# Fitting a nanobody to a helical fruit fly protein

How can a binder cover a greasy surface without stranding the charges beside it? This target, a Drosophila melanogaster protein or one domain of it, poses that problem with helices that mix leucines with acidic and basic side chains. All structures and binding effects described here are computed, and none has been measured.

Target sequence: MAPKFNNSADVLTLNIVDLRKIVPPAEIECLEQKKRNEEELKAEREDIHVKLNKTLQRLIRVDDQLEVDRISDQEYRYLESLRRRMSLRHQLLAERLVRVGSRLARAKFELSKLETAIYENLLNRGLI

Starting nanobody: EVQLVESGGGLVQAGGSLRLSCVASGIILSKQGIAWYRQPPGNERDWVATIAGRTTFYADSVKGRFTVSRDNAKNTLYLQMNSLEPEDTATYYCWDNNTRIWGQGTLVTVSS

The predicted pose of the binder on its target:
């Protein structure tokens, strides 16, 4: 008796070579494309987090420099300009993060839907 | 060890208010970029608000309704949520940008 799987994600923990023996090539290609799309969105989310971290670290340093008692008018204007630019960058990155999160949720749903369909087909055919 | 502990969630009617708290240990909140995120049922975590130094940032969906603040003496982050709507229903997490540590979350449910 073949091992029971708890959900369609368990199908993906199997060696993909084994799936190639029992799943039509077109469905394997579709599955791989959806996996790539999800991974690309995860990578974009990670890239945004790295940029957010850098932006926030600079804002904290700028804030610290602005608290120095004897900064020149020129230094003050420079630091405030930098603060404004970095604040705008943070806002844009954070809003983009929200949008990537929505796209990732959709990508995860579409992948899970395809995995479930493949799993149920293989189960009904006795191949797993 | 770094820990973030959220509290203050609960059930509230639409139009109501809640104040969430996030108590930090192992980091000094005034030296971090700290944020609130929320995870609606069945979805990914979405950004809500950030505080870094004296500067605050808000997602468009919460601007004018939510206010983030920090009490440095208590090493505590707050989220004041006003004019709550059913779509604000989520588990709310605080998050430290440097360590990337999450709290355990506090559930907010907004009934219509």
């Amino acid at each position: 008796m073949a091992p029971k799987f708890n959900n369609s994600a368990d199908v993906l923990t199997l060696n993909i070579v084994d799936l190639r023996k029992i799943v039509p090539p077109a469905e394997i290609e579709c599955l791989e494309q959806k996996k790539r799309n999800e991974e690309e969105l995860k990578a974009e989310r990670e890239d945004i987090h790295v940029k957010l971290n850098k932006t926030l670290q600079r804002l904290i340093r700028v804030d610290d420099q602005l608290e120095v008692d004897r900064i020149s008018d020129q230094e003050y204007r420079y630091l405030e300009s930098l603060r404004r630019r970095m604040s705008l960058r943070h806002q844009l990155l954070a809003e983009r993060l929200v949008r990537v999160g929505s796209r990732l949720a959709r990508a995860k749903f579409e992948l899970s839907k395809l995995e479930t369909a493949i799993y149920e087909n293989l189960l009904n055919r006795g191949l797993i | 060890e770094v820990q973030l502990v959220e509290s203050g969630g609960g059930l509230v009617q639409a139009g109501g208010s809640l104040r969430l708290s996030c108590v930090a240990s192992g980091i000094i909140l005034s030296k971090q970029g700290i944020a609130w995120y929320r995870q609606p049922p069945g979805n990914e975590r979405d950004w809500v608000a950030t505080i870094a130094g004296r500067t605050t940032f808000y997602a468009d969906s919460v601007k004018g309704r939510f206010t983030v603040s920090r009490d440095n003496a208590k090493n505590t982050l707050y989220l004041q949520m006003n004019s709550l709507e059913p779509e604000d229903t989520a588990t709310y997490y605080c998050w430290d940008n440097n360590t990337r540590i999450w709290g355990q979350g506090t559930l907010v449910t907004v009934s219509s």

Numbering runs sequentially along each chain rather than following an antibody scheme. Substitutions are always in the binder, and each mutant is built from and compared with the current lead, initially the starting nanobody.

## T50→I and F57→Y

In binder loop CDR2, T50 touches target L56 and hydrogen-bonds to H90, while F57 rests against target L59, S87 and H90. What happens when one loses a hydroxyl and the other gains one?

Result: The calculation strongly disfavors the pair. No reliable binding arrangement emerges, so neither new contacts nor individual blame can be assigned. The lead is unchanged.

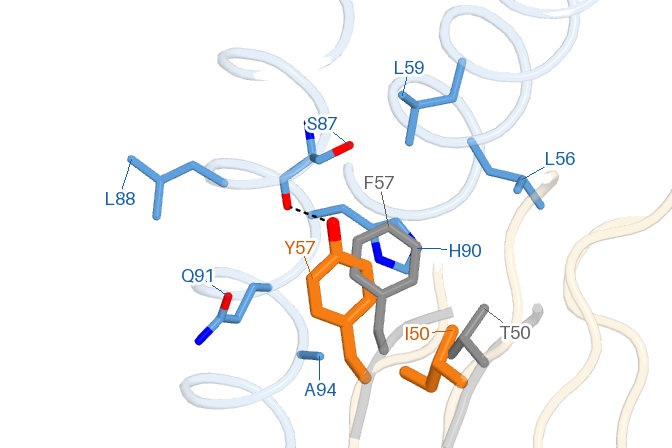
T50→I and F57→Y near target L56, L59, S87 and H90, with old side chains gray, new ones orange and target residues blue. These views use one predicted model apiece and draw its polar contacts as dashes; only those that persist from model to model count as bonds in the text.

## Q32→R and R54→K

Q32, in CDR1, grazes target I60. R54, in CDR2, contacts target D63 and forms a salt bridge with E67. Do different basic groups matter here?

Result: The pair is predicted to be harmless but no help, and is not kept. R32 still only grazes I60. K54 keeps the E67 bridge, suggesting that either positive side chain can serve.

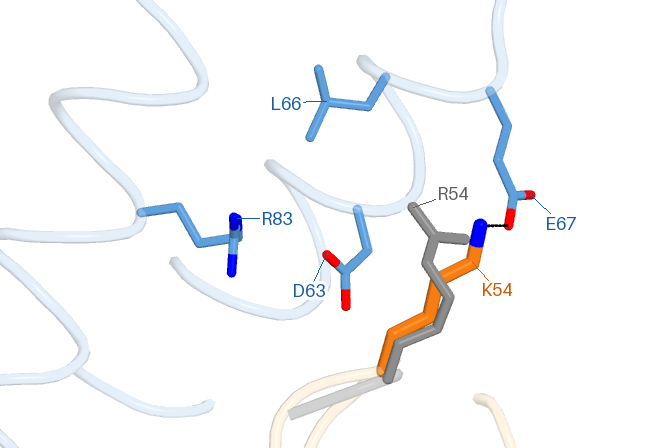
R54→K beside target D63, L66, E67 and R83.

## I34→M and T99→S

Neither I34 in CDR1 nor T99 in CDR3 touches the target consistently. Can substitutions there affect binding?

Result: This mutant is predicted to boost binding and becomes the current lead. Neither new residue makes steady contact, and binder R54 loses its bridge to target E67, so the contacts do not explain the gain.

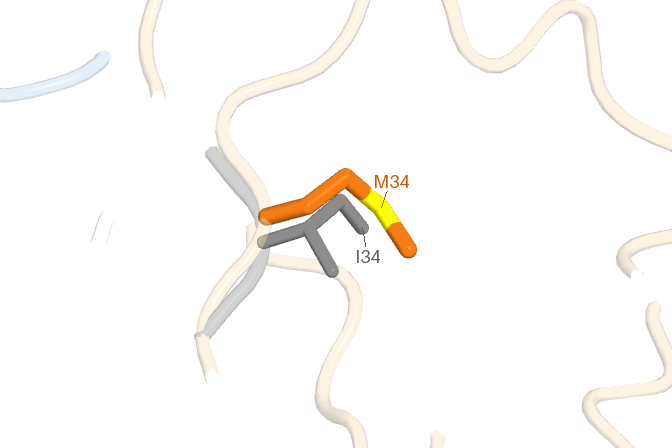
I34→M, with no target residue close enough to draw.

## A52→G and T55→E

In CDR2, A52 brushes target L56, I60 and D63, and T55 brushes target D63, R83 and S87. How does trimming one and charging the other play out?

Result: The calculation favors the pair, and both substitutions carry forward. G52 remains marginal, while E55 touches L59 and forms a salt bridge with R83, despite lying near the acidic D63. Binder R54 also regains target E67, though T50 loses its hydrogen bond. The new charge pairing plausibly helps, but neither substitution is tested alone.

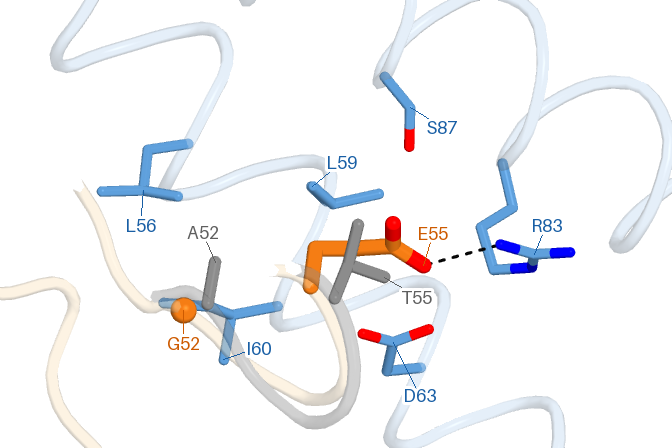
A52→G and T55→E near target L59, D63, R83 and S87.

## G53→R

G53 in CDR2 makes only faint contact with target I60 and D63. What does a long, positive side chain do here?

Result: Arginine is predicted to be helpful, giving a new lead. R53 lies against I60 and D63 and forms salt bridges with target D64 and E67. Its hydrocarbon stem and charged tip appear to suit an isoleucine bordered by acids.

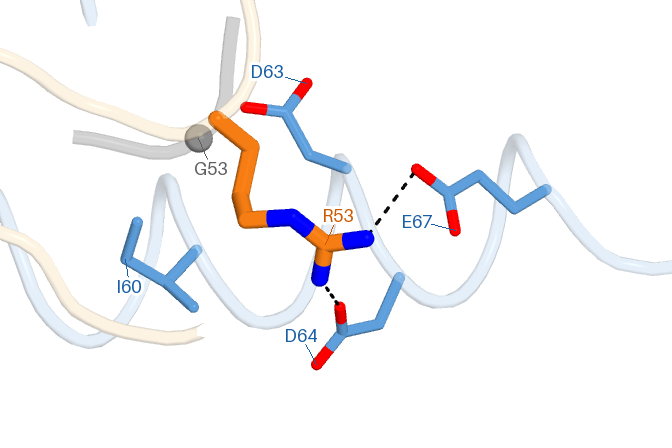
G53→R beside target I60, D63, D64 and E67.

## E55→F and F57→R

In the current lead, E55 pairs with target R83 and hydrogen-bonds to S87, while F57 covers target L59, S87 and H90. Can ring and charge trade places?

Result: The mutant is predicted to diminish binding sharply and is dropped. F55 reaches target L56 and L59 but forfeits the salt bridge. R57 hydrogen-bonds to S87 and touches H90, yet leaves L59. Binder T50 also loses H90. The new contacts seem a poor exchange for the old.

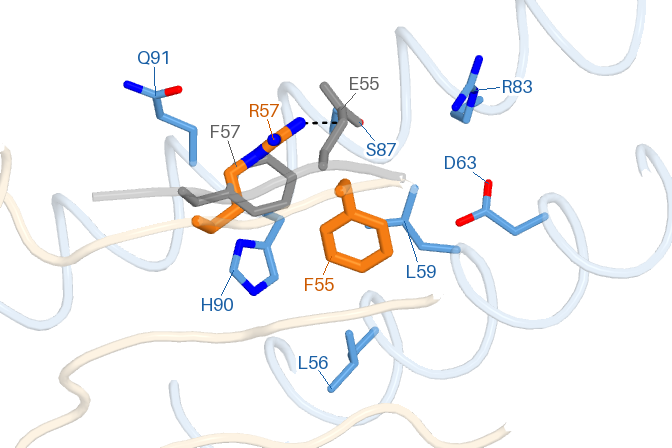
E55→F and F57→R near target L56, L59, R83, S87 and H90.

## T50→H and F57→S

T50 touches target L56 and again hydrogen-bonds to H90, which F57 also contacts. What if position 50 takes a ring and position 57 becomes small and polar?

Result: This combination is predicted to be very harmful, so the lead stays. The binder shifts: H50 meets target L52 and L56 and hydrogen-bonds to N53, while S57 only skims the surface. Losing the phenyl ring may unseat the loop, though histidine could contribute.

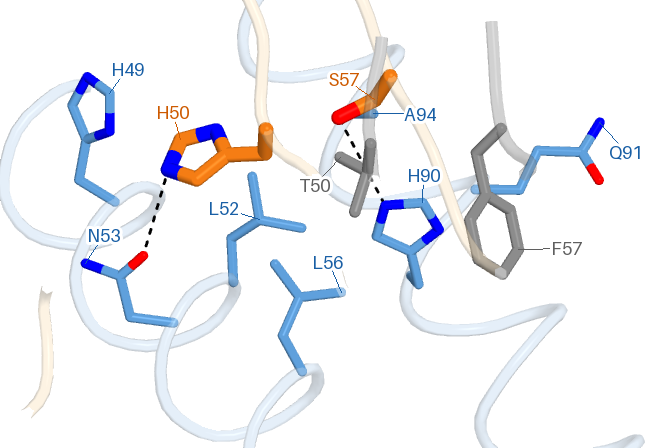
T50→H and F57→S near target L52, N53, L56 and H90.

## Q32→T

Q32 has only glancing contact with target I60. Does a shorter polar residue change anything?

Result: The calculation neither favors nor disfavors threonine, and it is not adopted. T32 grazes I60, as glutamine and arginine do, suggesting that this position contributes little.

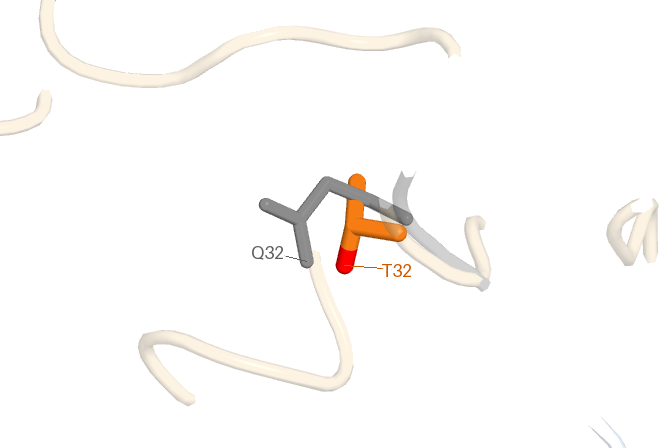
Q32→T, with no target residue within drawing range.

## Y58→W

Y58 in CDR2 makes a backbone hydrogen bond with target Q91. How does a larger aromatic fare?

Result: Tryptophan is predicted to diminish binding and is set aside. W58 has no steady target contact. Because the lost bond involves backbone, the side chain may matter indirectly, by positioning the chain.

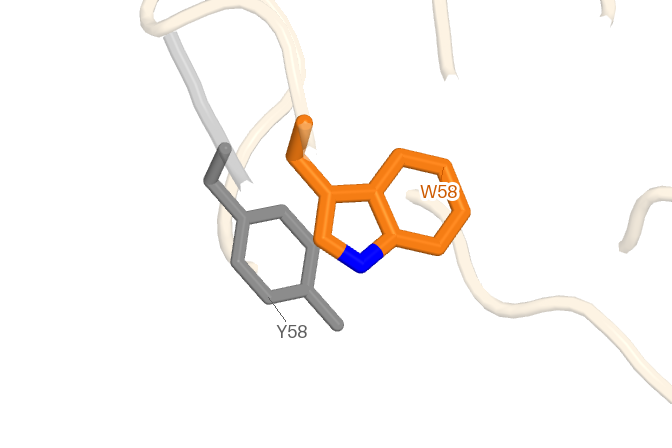
Y58→W, with no target residue near enough to show.

## E55→S and N97→F

E55 engages target R83 and S87. N97, in CDR3, touches target N53 and L56 and hydrogen-bonds to the N53 backbone. Can nonpolar contact replace these polar bonds?

Result: Together the substitutions are predicted to be harmless, with no gain, and the lead stands. S55 hardly reaches its neighbors, while F97 lies against target L52, N53 and L56. Either the added surface offsets the lost bonds, or those bonds matter little.

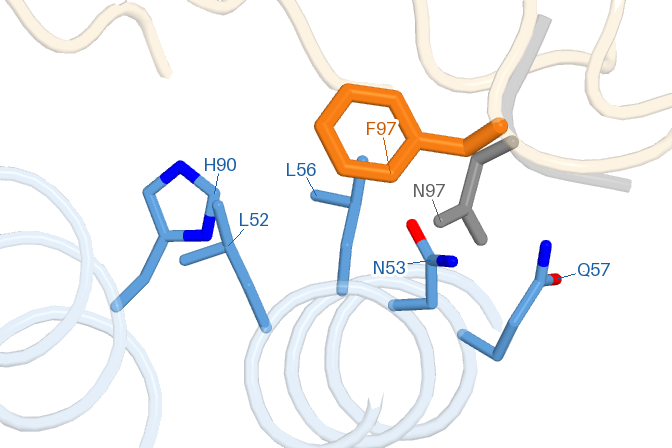
N97→F beside target L52, N53 and L56.

## W95→F

W95 in CDR3 contacts target H49 and N53 and hydrogen-bonds to N53. Will a smaller ring without nitrogen do?

Result: Phenylalanine is predicted to leave binding about the same and is not carried forward. F95 keeps both contacts without the hydrogen bond, so ring contact probably matters more than that bond.

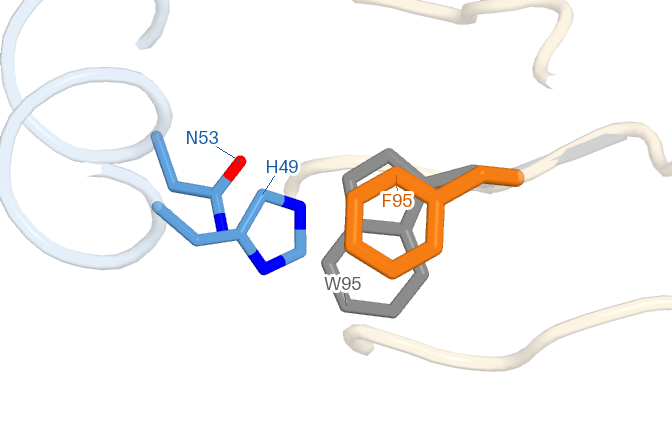
W95→F beside target H49 and N53.

## Y58→S and W95→T

Y58 bonds to target Q91, and W95 leans on target H49 and N53. What follows when both aromatics become small alcohols?

Result: The pair is disfavored by the calculation and discarded. Neither new residue holds a steady contact. As with tryptophan, replacing Y58 removes the Q91 bond, but the cost cannot be separated from that of losing the ring at 95.

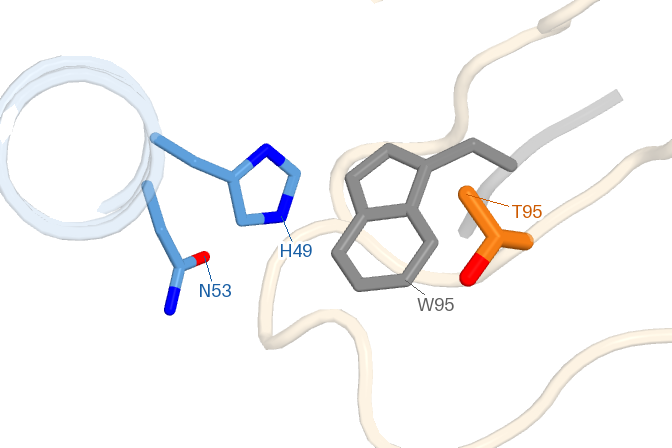
W95→T near target H49 and N53.

## F57→A

F57 spans target L59, S87 and H90. How does a lone methyl group compare?

Result: Alanine is predicted to be very harmful, and the lead is retained. The binder shifts, leaving A57 just brushing target H90 and A94. This single substitution suggests that the phenyl ring helps fix the whole binding arrangement.

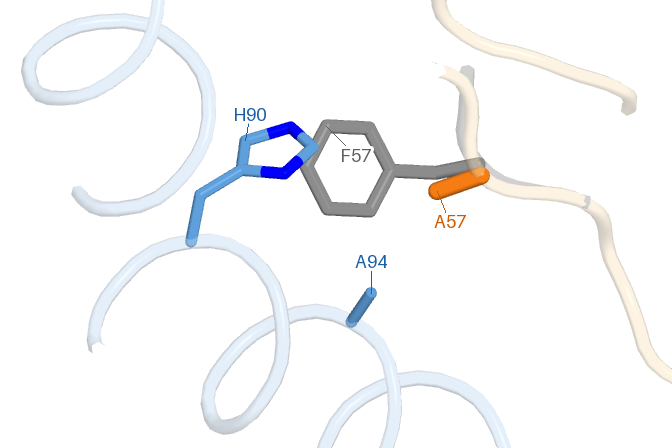
F57→A near target H90 and A94, with the two models superimposed.

## F57→I and Y58→W

F57 sits against target L59, S87 and H90, and Y58 bonds to target Q91. What about a branched hydrophobe followed by a larger ring?

Result: The calculation strongly disfavors this mutant, which is not kept. It yields no trustworthy complex. Y58→W alone costs less, so isoleucine probably adds to the damage, perhaps because it cannot mimic a flat ring.

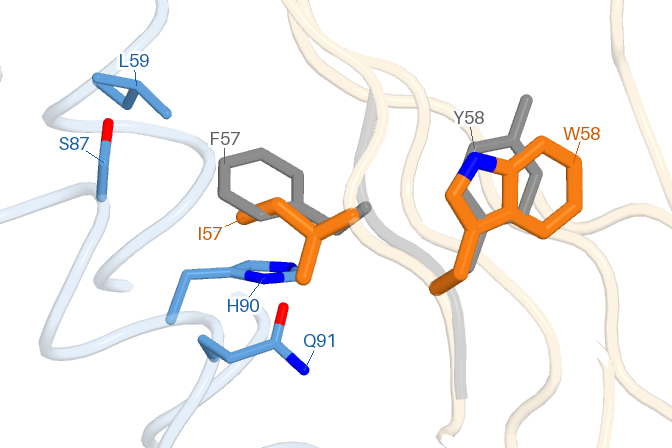
F57→I and Y58→W overlaid on the lead's pose, near target L59, S87, H90 and Q91.

## R53→G and E55→F

R53 forms salt bridges with target D64 and E67, and E55 with target R83. How does the loop fare with both positions uncharged?

Result: A large drop in binding is predicted, and the lead stays. G53 makes no steady contact, while F55 spreads over target L56, L59, I60 and D63. That coverage apparently cannot replace the charge pairs, and placing a ring against D63 may itself be costly.

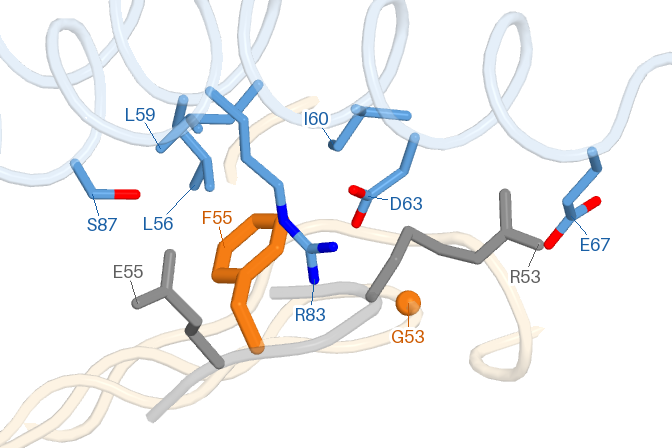
R53→G and E55→F near target L56, L59, I60, D63, E67 and R83.

## T50→R and R53→G

T50 sits against target L56 and H90, while R53 reaches target D64 and E67. Can the arginine move to position 50?

Result: The move is strongly disfavored by the calculation and is not adopted. No dependable pose is found. It undoes a helpful substitution and may also force a bulky charge among leucines, but these effects are not separated.

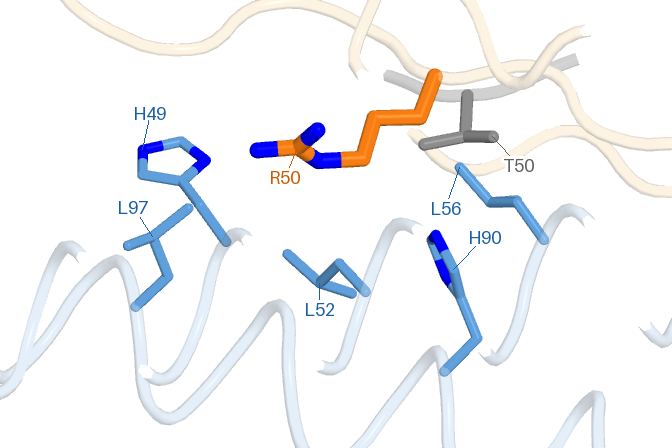
T50→R near target H49, L52, L56, H90 and L97.

## K31→M and R53→K

K31 in CDR1 skims target I60. R53 touches target I60 and D63 and pairs with D64 and E67. What do methionine and lysine make of these places?

Result: The pair is predicted to be harmless without improving on the lead, which remains. M31 has no steady contact. K53 loses I60 but keeps both salt bridges, suggesting that positive charge with enough reach is what counts.

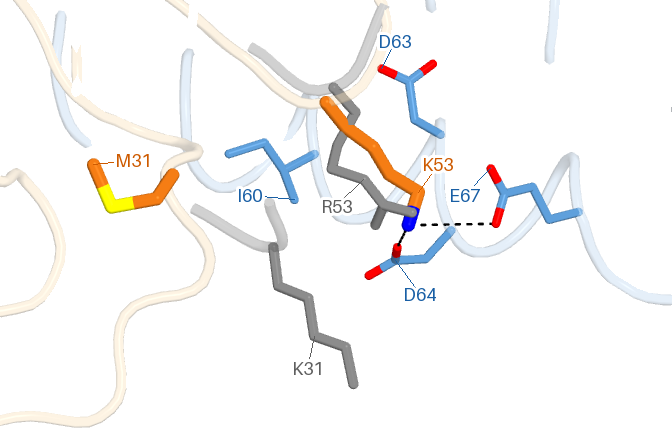
K31→M and R53→K near target I60, D63, D64 and E67.

## F57→N

F57 presses against target L59, S87 and H90. Can a polar amide serve beside that serine and histidine?

Result: Asparagine is predicted to diminish binding severely and is dropped. No credible complex is obtained. Like the other replacements here, it probably fails to reproduce the fit of the plain phenyl ring.

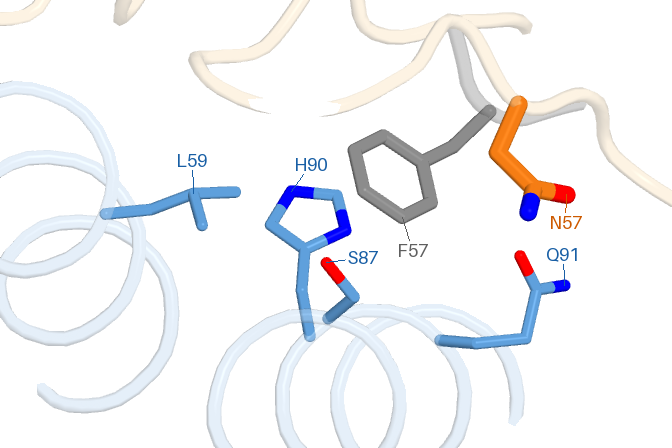
F57→N overlaid on the lead's pose, near target L59, S87, H90 and Q91.

## What this target wants

The best design carries I34→M, A52→G, G53→R, T55→E and T99→S. The calculation favors it greatly over the start and models its interface with confidence.

Final nanobody: EVQLVESGGGLVQAGGSLRLSCVASGIILSKQGMAWYRQPPGNERDWVATIGRRETFYADSVKGRFTVSRDNAKNTLYLQMNSLEPEDTATYYCWDNNSRIWGQGTLVTVSS

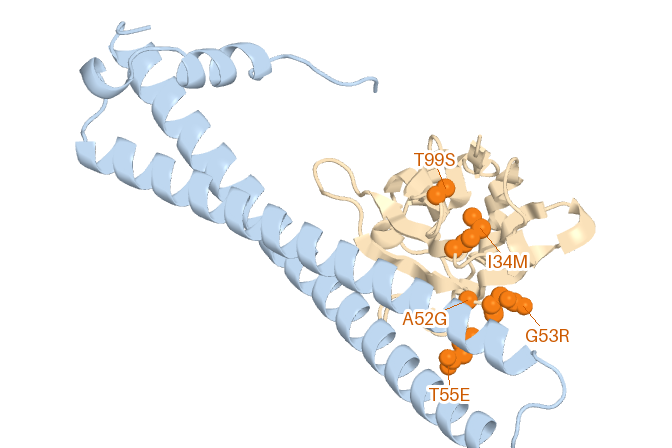
The final complex, with the target pale blue, the binder pale orange and side chains that differ from the start as orange spheres.

The predictions favor an interface centered on CDR2. Binder position 57 calls for phenylalanine against target L59, S87 and H90. Position 53 wants arginine or lysine for target D64 and E67, and position 54 accepts either beside the same acidic patch. Glutamate at 55 suits target R83, although serine is tolerated alongside F97. Tyrosine is preferred at 58, and an aromatic ring at 95 suits target H49 and N53.

Binder framework residues Y37 and W47 cover target L97 and V98 respectively, and E44 pairs with target K108, but their importance is untested. Binder positions 31 and 32 appear permissive, and the predicted benefit of M34 with S99 remains unexplained.

The predictions argue against replacing F57 or Y58 and against removing the charge at 53. Larger residues at 50 and phenylalanine at 55 also warrant caution, though they appear only alongside other suspect substitutions.